Shaping a nanobody against a Mesorhizobium transcriptional regulator

A glutamate on a helix of the target offers a binder both a negative charge and a backbone to hydrogen-bond with. Beside it lie small and hydrophobic residues, and further along is a loop bearing a histidine. The target is a transcriptional regulator from an unclassified Mesorhizobium, possibly just one domain of it, and the binder is a nanobody. Every structure and outcome here is calculated, and none is measured.

Target sequence: MNFTSQIKPGVQNFMSDPDGKSGLELAVEAIGQAKKLAEMLDITPQAVSQWKQIPHDRVIAVERLTGIHRGRLRPDLYPPELPSVDLVRASA

Starting nanobody: QVQLQESGGGLVQPGGSLRLSCAASGSPVKDYLFGWYRQPPGKQREWVATILVIGILLYADSVKGRFAISRDNAKNTVYLQMNDLKPEDTAVYYCNARRRYESSWGQGTQVTVSS

Computed backbone of the complex, before any changes:
Amino acid sequence: MNFTSQIKPGVQNFMSDPDGKSGLELAVEAIGQAKKLAEMLDITPQAVSQWKQIPHDRVIAVERLTGIHRGRLRPDLYPPELPSVDLVRASA
Amino acid sequence: QVQLQESGGGLVQPGGSLRLSCAASGSPVKDYLFGWYRQPPGKQREWVATILVIGILLYADSVKGRFAISRDNAKNTVYLQMNDLKPEDTAVYYCNARRRYESSWGQGTQVTVSS
Repeated sequence: MNFTSQIKPGVQNFMSDPDGKSGLELAVEAIGQAKKLAEMLDITPQAVSQWKQIPHDRVIAVERLTGIHRGRLRPDLYPPELPSVDLVRASA
Repeated sequence: QVQLQESGGGLVQPGGSLRLSCAASGSPVKDYLFGWYRQPPGKQREWVATILVIGILLYADSVKGRFAISRDNAKNTVYLQMNDLKPEDTAVYYCNARRRYESSWGQGTQVTVSS
């Protein structure tokens, strides 16, 4: 079974996902295959296949492996930086 | 943002070798995860090989033992050495660089393996 067929593309993600791919989908693509990602994390491929998203306790490890920012991997947990308006007013 | 240009494709007989290059400009290759992908005629793009920022090399089963990905930081270039080429390796080959929120693709280089 092709891993791509298990992930339903086309769901629109407005946070940090300009091409409609989830953080999990990007991580699997970068590594090449879900089973390779599982090997690098020292977990079973079955565990990764059950993920709907990267678990909160795995996000930093996946960021280290792939170089994909944690805010792209899980934007719900690591929101993007605030607009510069508040930083300008802080007179920094 | 990094810009990528693939080269080194061509026509080769079965059993032959080619070396693809992915020349980068605008940022050092050492900061990026690089992947090689290929799109065979009439088929979806498929993963070939990845080099992690930390230097770990990963390969698709279909190319393992025949292809080797490498990075030359001094030349700011990533390579794919392809040995023992087979007709099934015929495809347009693309490199991809990823870092943080950035994902950049080259324009591709054609590899044709035919007798």

Numbering runs sequentially along each chain and follows no antibody scheme. At the start, the glutamate, target Glu29, forms salt bridges with binder Arg45 and Arg98, while its backbone hydrogen-bonds to binder Tyr37. The binder's framework Trp47 rests against target Ile31, Gly32, Gln33 and Lys36, and its CDR3 loop meets target His69. Each step mutates the template, meaning the best design so far, and is judged against it.

The first step combines L52Y and Y59F in CDR2 and is predicted to be very harmful. Binder Leu52 only grazes target Ile31, Met40 and Leu65, and binder Tyr59 only grazes target Lys36. The variant has no reliable binding arrangement, so its contacts cannot tell us whether the added ring or the lost hydroxyl is responsible.

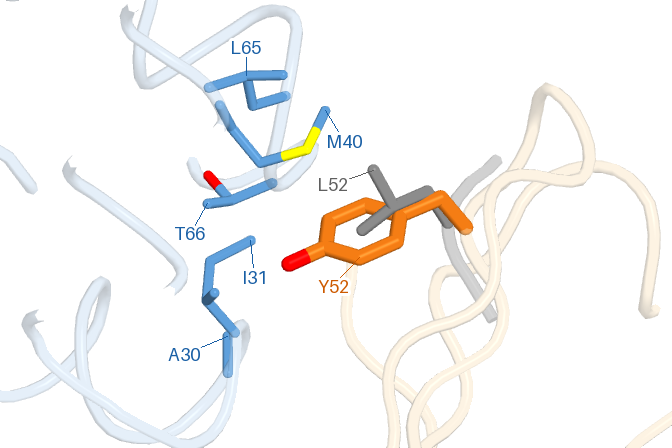
L52Y laid onto the template's pose near target Ile31, Met40 and Leu65, with the old side chain gray, the new one orange and target residues blue. These views use one predicted model apiece and draw its polar contacts as dashes; some don't hold up in repeat predictions, and the text doesn't count them.

Next, R100K and Y101A in CDR3 rank far lower. Binder Arg100 lies against target His69 and makes backbone-to-backbone hydrogen bonds with Gly67 and His69. Binder Tyr101 hydrogen-bonds to His69 and presses against it, Gly71 and Arg72. Lysine keeps the charge, but alanine discards the whole ring, a plausible reason why no convincing complex emerges.

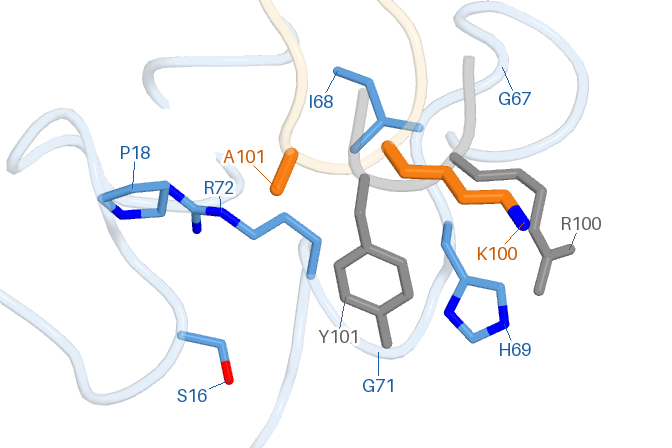
R100K and Y101A beside target Gly67, His69, Gly71 and Arg72.

With R98Y and R100T, the nanobody is expected to be a much weaker binder. Binder Arg98 has its salt bridge to target Glu29 and lies over Glu29 and Ala30. The pair removes that charge and puts a branched side chain where the binder's backbone meets the His69 loop. The pose becomes uncertain, and either mutation could be the cause.

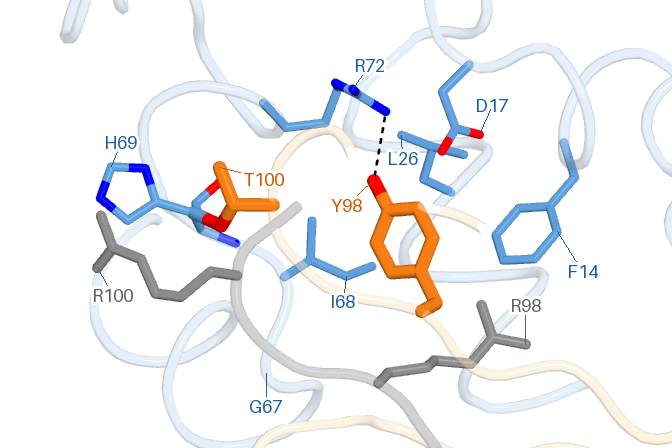
R98Y and R100T near target Leu26, Ile68 and His69.

Y101N alone is predicted to bind far more weakly. Asparagine can form hydrogen bonds, but it lacks tyrosine's reach and flat surface. With no dependable pose left, the likely lesson is that target His69, Gly71 and Arg72 favor a broad ring against them.

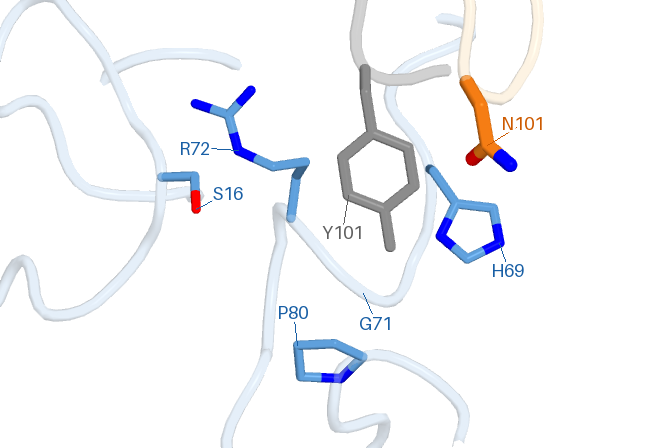
Y101N near target His69, Gly71 and Arg72.

L52Y, now by itself, ranks far lower and again cannot be placed with confidence. It is therefore enough to cause the kind of loss seen in the first step. Although leucine scarcely reaches target Ile31, Met40 and Leu65, there may be no room for something larger.

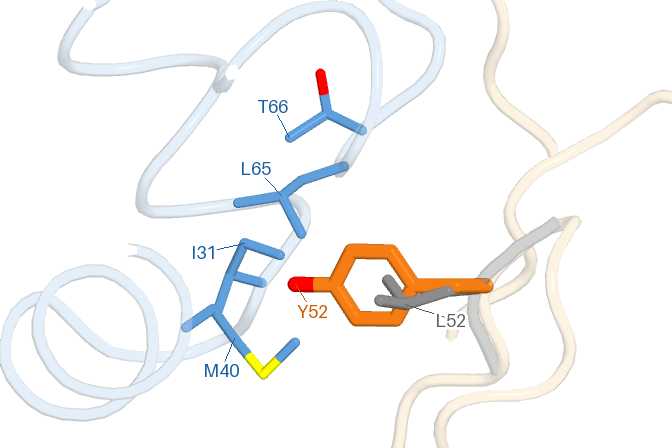
L52Y laid onto the template's pose beside target Ile31, Met40 and Leu65.

L52F is predicted to be very harmful too, with no settled pose. Phenylalanine lacks tyrosine's hydroxyl and should suit these hydrophobic neighbors chemically, so the bulk or shape of the ring is the likelier problem.

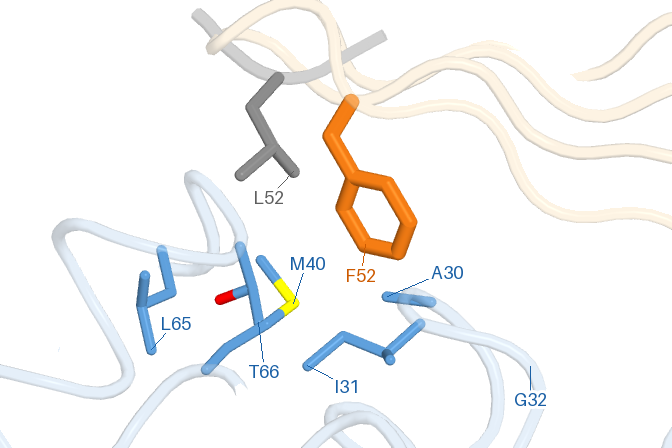
L52F near target Ile31, Met40 and Leu65.

R100G with S103T, both in CDR3, ranks higher and becomes the template. Binder Gly100 gives up arginine's packing against target His69 but keeps the backbone hydrogen bonds to Gly67 and His69. Neither serine nor threonine at position 103 holds a steady contact here. Glycine may let the backbone settle more comfortably, though the two mutations share the credit.

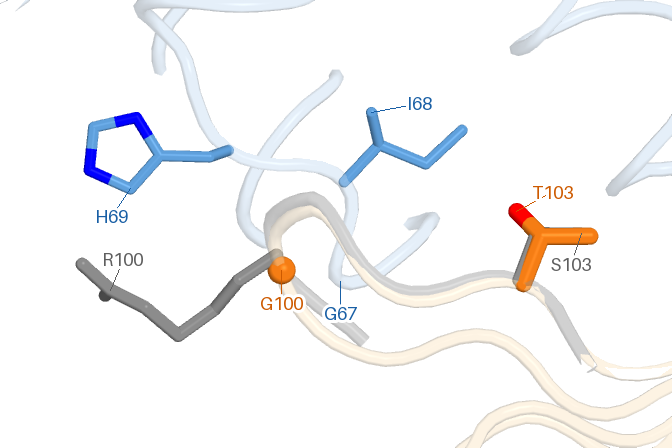
R100G and S103T with target Gly67, Ile68 and His69.

After T50S and G100A, the design is expected to be a much weaker binder and has no trustworthy pose. Binder Thr50, in CDR2, hydrogen-bonds to the backbone of target Ala30. Serine keeps the hydroxyl but loses a methyl that may help orient it, while alanine restricts the backbone at position 100. Their effects cannot be separated.

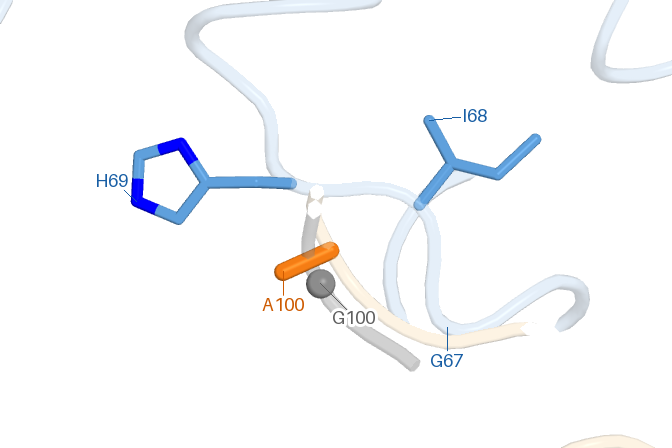
G100A beside target Gly67, Ile68 and His69.

L33N and R98N together are predicted to bind far more weakly. Binder Leu33, in CDR1, rests on target Ala30 and Thr66, and Arg98 now covers Ala30 and Ile68 while pairing with Glu29. Short polar amides probably cover this largely nonpolar surface poorly, and no clear complex is found.

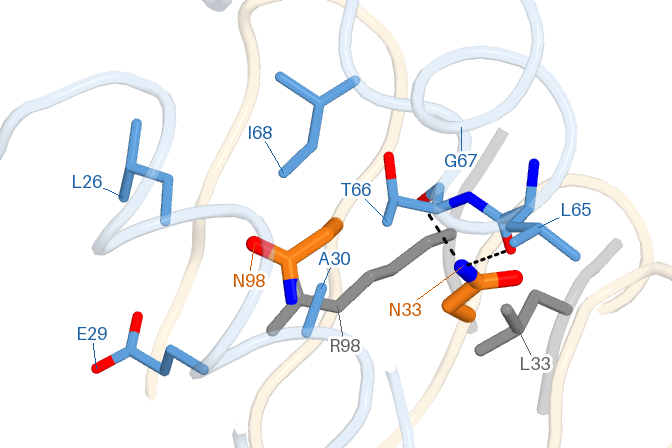
L33N and R98N near target Glu29, Ala30, Thr66 and Ile68.

The pair I54S and G100R ranks far lower, without a credible pose. Binder Ile54, in CDR2, has no stable contact, and arginine at position 100 made backbone bonds to the His69 loop in the starting design. The contacts do not explain a loss this large.

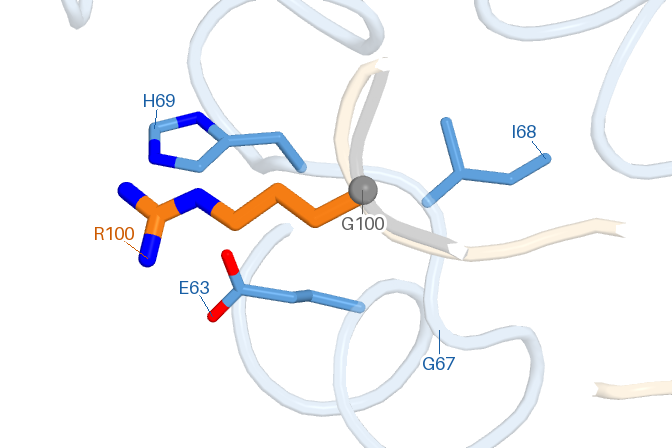
G100R laid onto the template's pose near target Glu63, Gly67 and His69.

L33I is predicted to be very harmful. Isoleucine is as large and as hydrophobic as leucine, but it branches closer to the backbone. The pose is no longer reliable, which suggests that the fit against target Ala30 and Thr66 depends on shape.

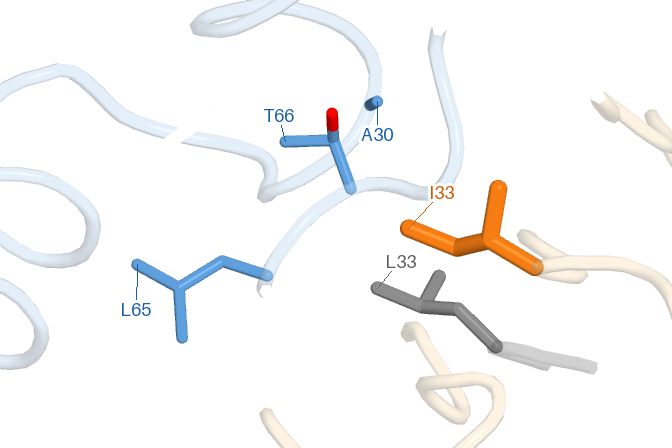
L33I beside target Ala30, Leu65 and Thr66.

I56T with L57I, in CDR2, is predicted to bind more tightly, and both are carried forward. Binder Ile56 sits against target Met40, whereas threonine only brushes it, and position 57 has no lasting contact either way. The contacts offer no reason for the gain, but close packing from position 56 seems dispensable.

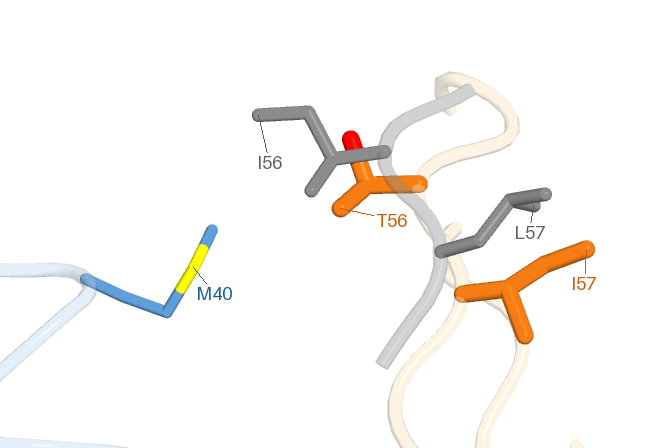
I56T and L57I with target Met40.

L33R ranks lower, so the template stays. Arginine still touches target Ala30 and adds a hydrogen bond to its backbone, but loses leucine's contact with Thr66. Elsewhere, binder Thr50 gains a bond to the backbone of target Ile31, while binder Leu58 loses its packing on Ile31 and Arg98 its packing on Glu29. The new hydrogen bonds apparently do not make up for the poorer fit.

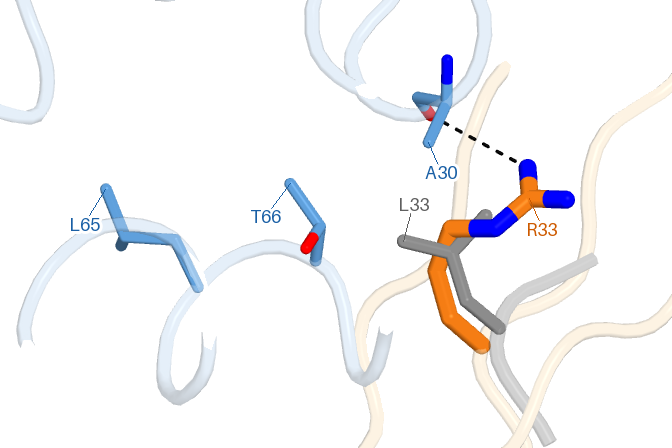
L33R beside target Ala30, Leu65 and Thr66.

R98D plus G100F is expected to give a much weaker binder, and the pose is unresolved. Aspartate replaces the salt bridge partner of target Glu29 with a like charge, and phenylalanine adds a large ring where the backbones pair. Either could plausibly disrupt the interface.

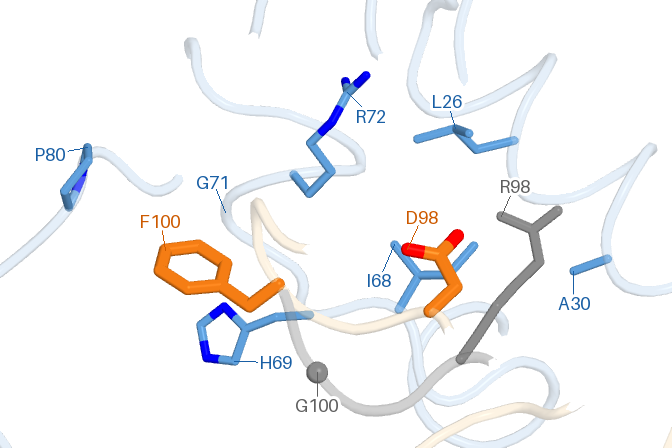
R98D and G100F near target Leu26, Ala30, Ile68 and His69.

T50F is predicted to bind far more weakly, with no convincing placement. It removes the hydroxyl available to bond with the backbone of target Ala30 and probably crowds that close approach.

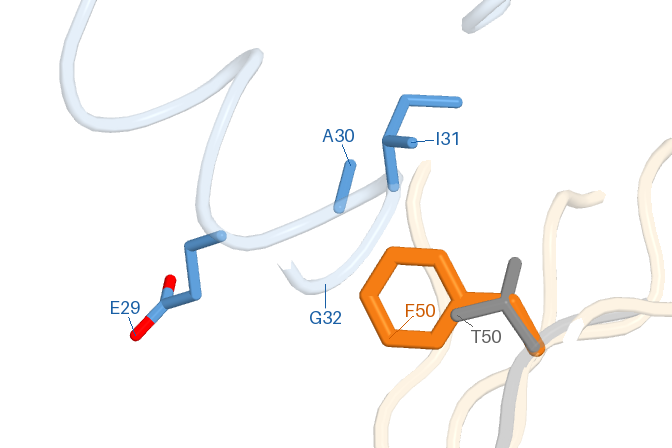
T50F laid onto the template's pose beside target Glu29, Ala30, Ile31 and Gly32.

R98Y on its own is predicted to be helpful and joins the template. Tyrosine trades the salt bridge for a hydrogen bond to target Glu29 and keeps the packing on Glu29, Ala30 and Ile68. Binder Thr50 also gains a bond to the backbone of target Ile31. Position 98 thus seems to need a large side chain with a polar tip more than a positive charge. This points to R100T as the trouble in the third step, although the template has changed since.

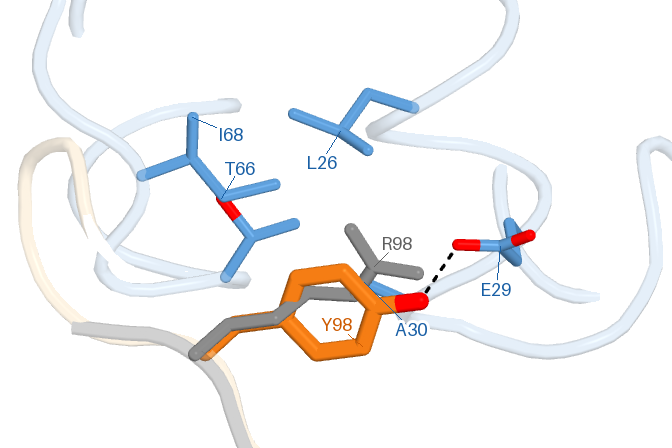
R98Y among target Leu26, Glu29, Ala30 and Ile68.

I54E ranks higher and is kept. Neither isoleucine nor glutamate makes a steady contact with the target, and the bond from binder Thr50 to target Ile31 disappears. A polar residue may suit an exposed position, but the contacts leave the gain unexplained.

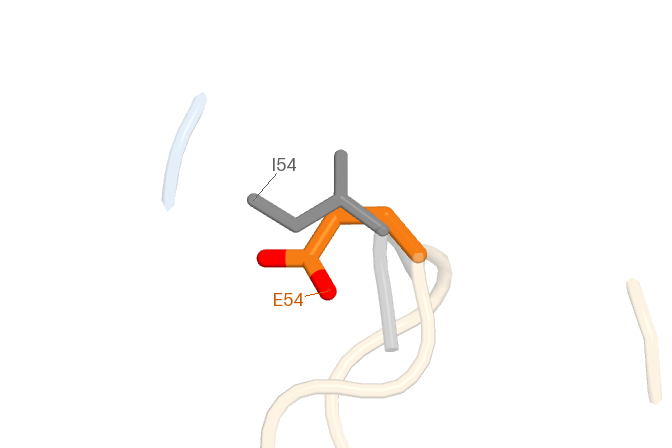
I54E, with no target residue close enough to draw.

This design is the best overall, carrying I54E, I56T, L57I, R98Y, R100G and S103T. It ranks far higher than the start, and its interface is predicted with confidence.

Final nanobody: QVQLQESGGGLVQPGGSLRLSCAASGSPVKDYLFGWYRQPPGKQREWVATILVEGTILYADSVKGRFAISRDNAKNTVYLQMNDLKPEDTAVYYCNAYRGYETSWGQGTQVTVSS

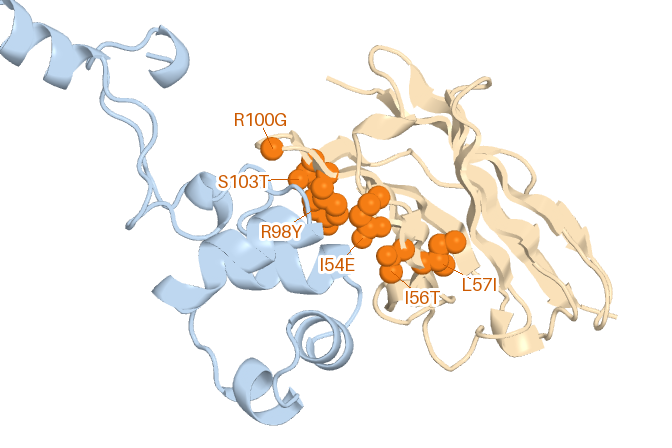
The final complex, with the target pale blue, the binder pale orange and side chains that differ from the start as orange spheres.

The predictions favor a binder that surrounds target Glu29 and Ala30. Binder Tyr98 supplies a ring and a hydrogen bond, Leu33 a closely fitting hydrophobic shape, and Thr50 a small hydroxyl-bearing side chain against the target's backbone. At the His69 loop, they favor backbone pairing through binder Gly100 and the broad ring of Tyr101. In the final model, the backbone of binder Glu102 and the neighboring Thr103 also hydrogen-bond to target Arg72.

Other contacts persist but are never tested by mutation. Binder Tyr37, Arg45 and Trp105 meet target Glu29, binder Trp47 and Leu58 cover target Ile31, and binder Asp61 pairs with target Lys35.

The predictions argue against aromatic rings at binder positions 50 and 52, against replacing Leu33 even with isoleucine, and against shrinking Tyr101. Short polar residues at position 98 and replacements for Gly100 also fare badly, though only in paired mutations. Away from these close fits, polar residues at positions 54 and 56 are compatible with tighter predicted binding.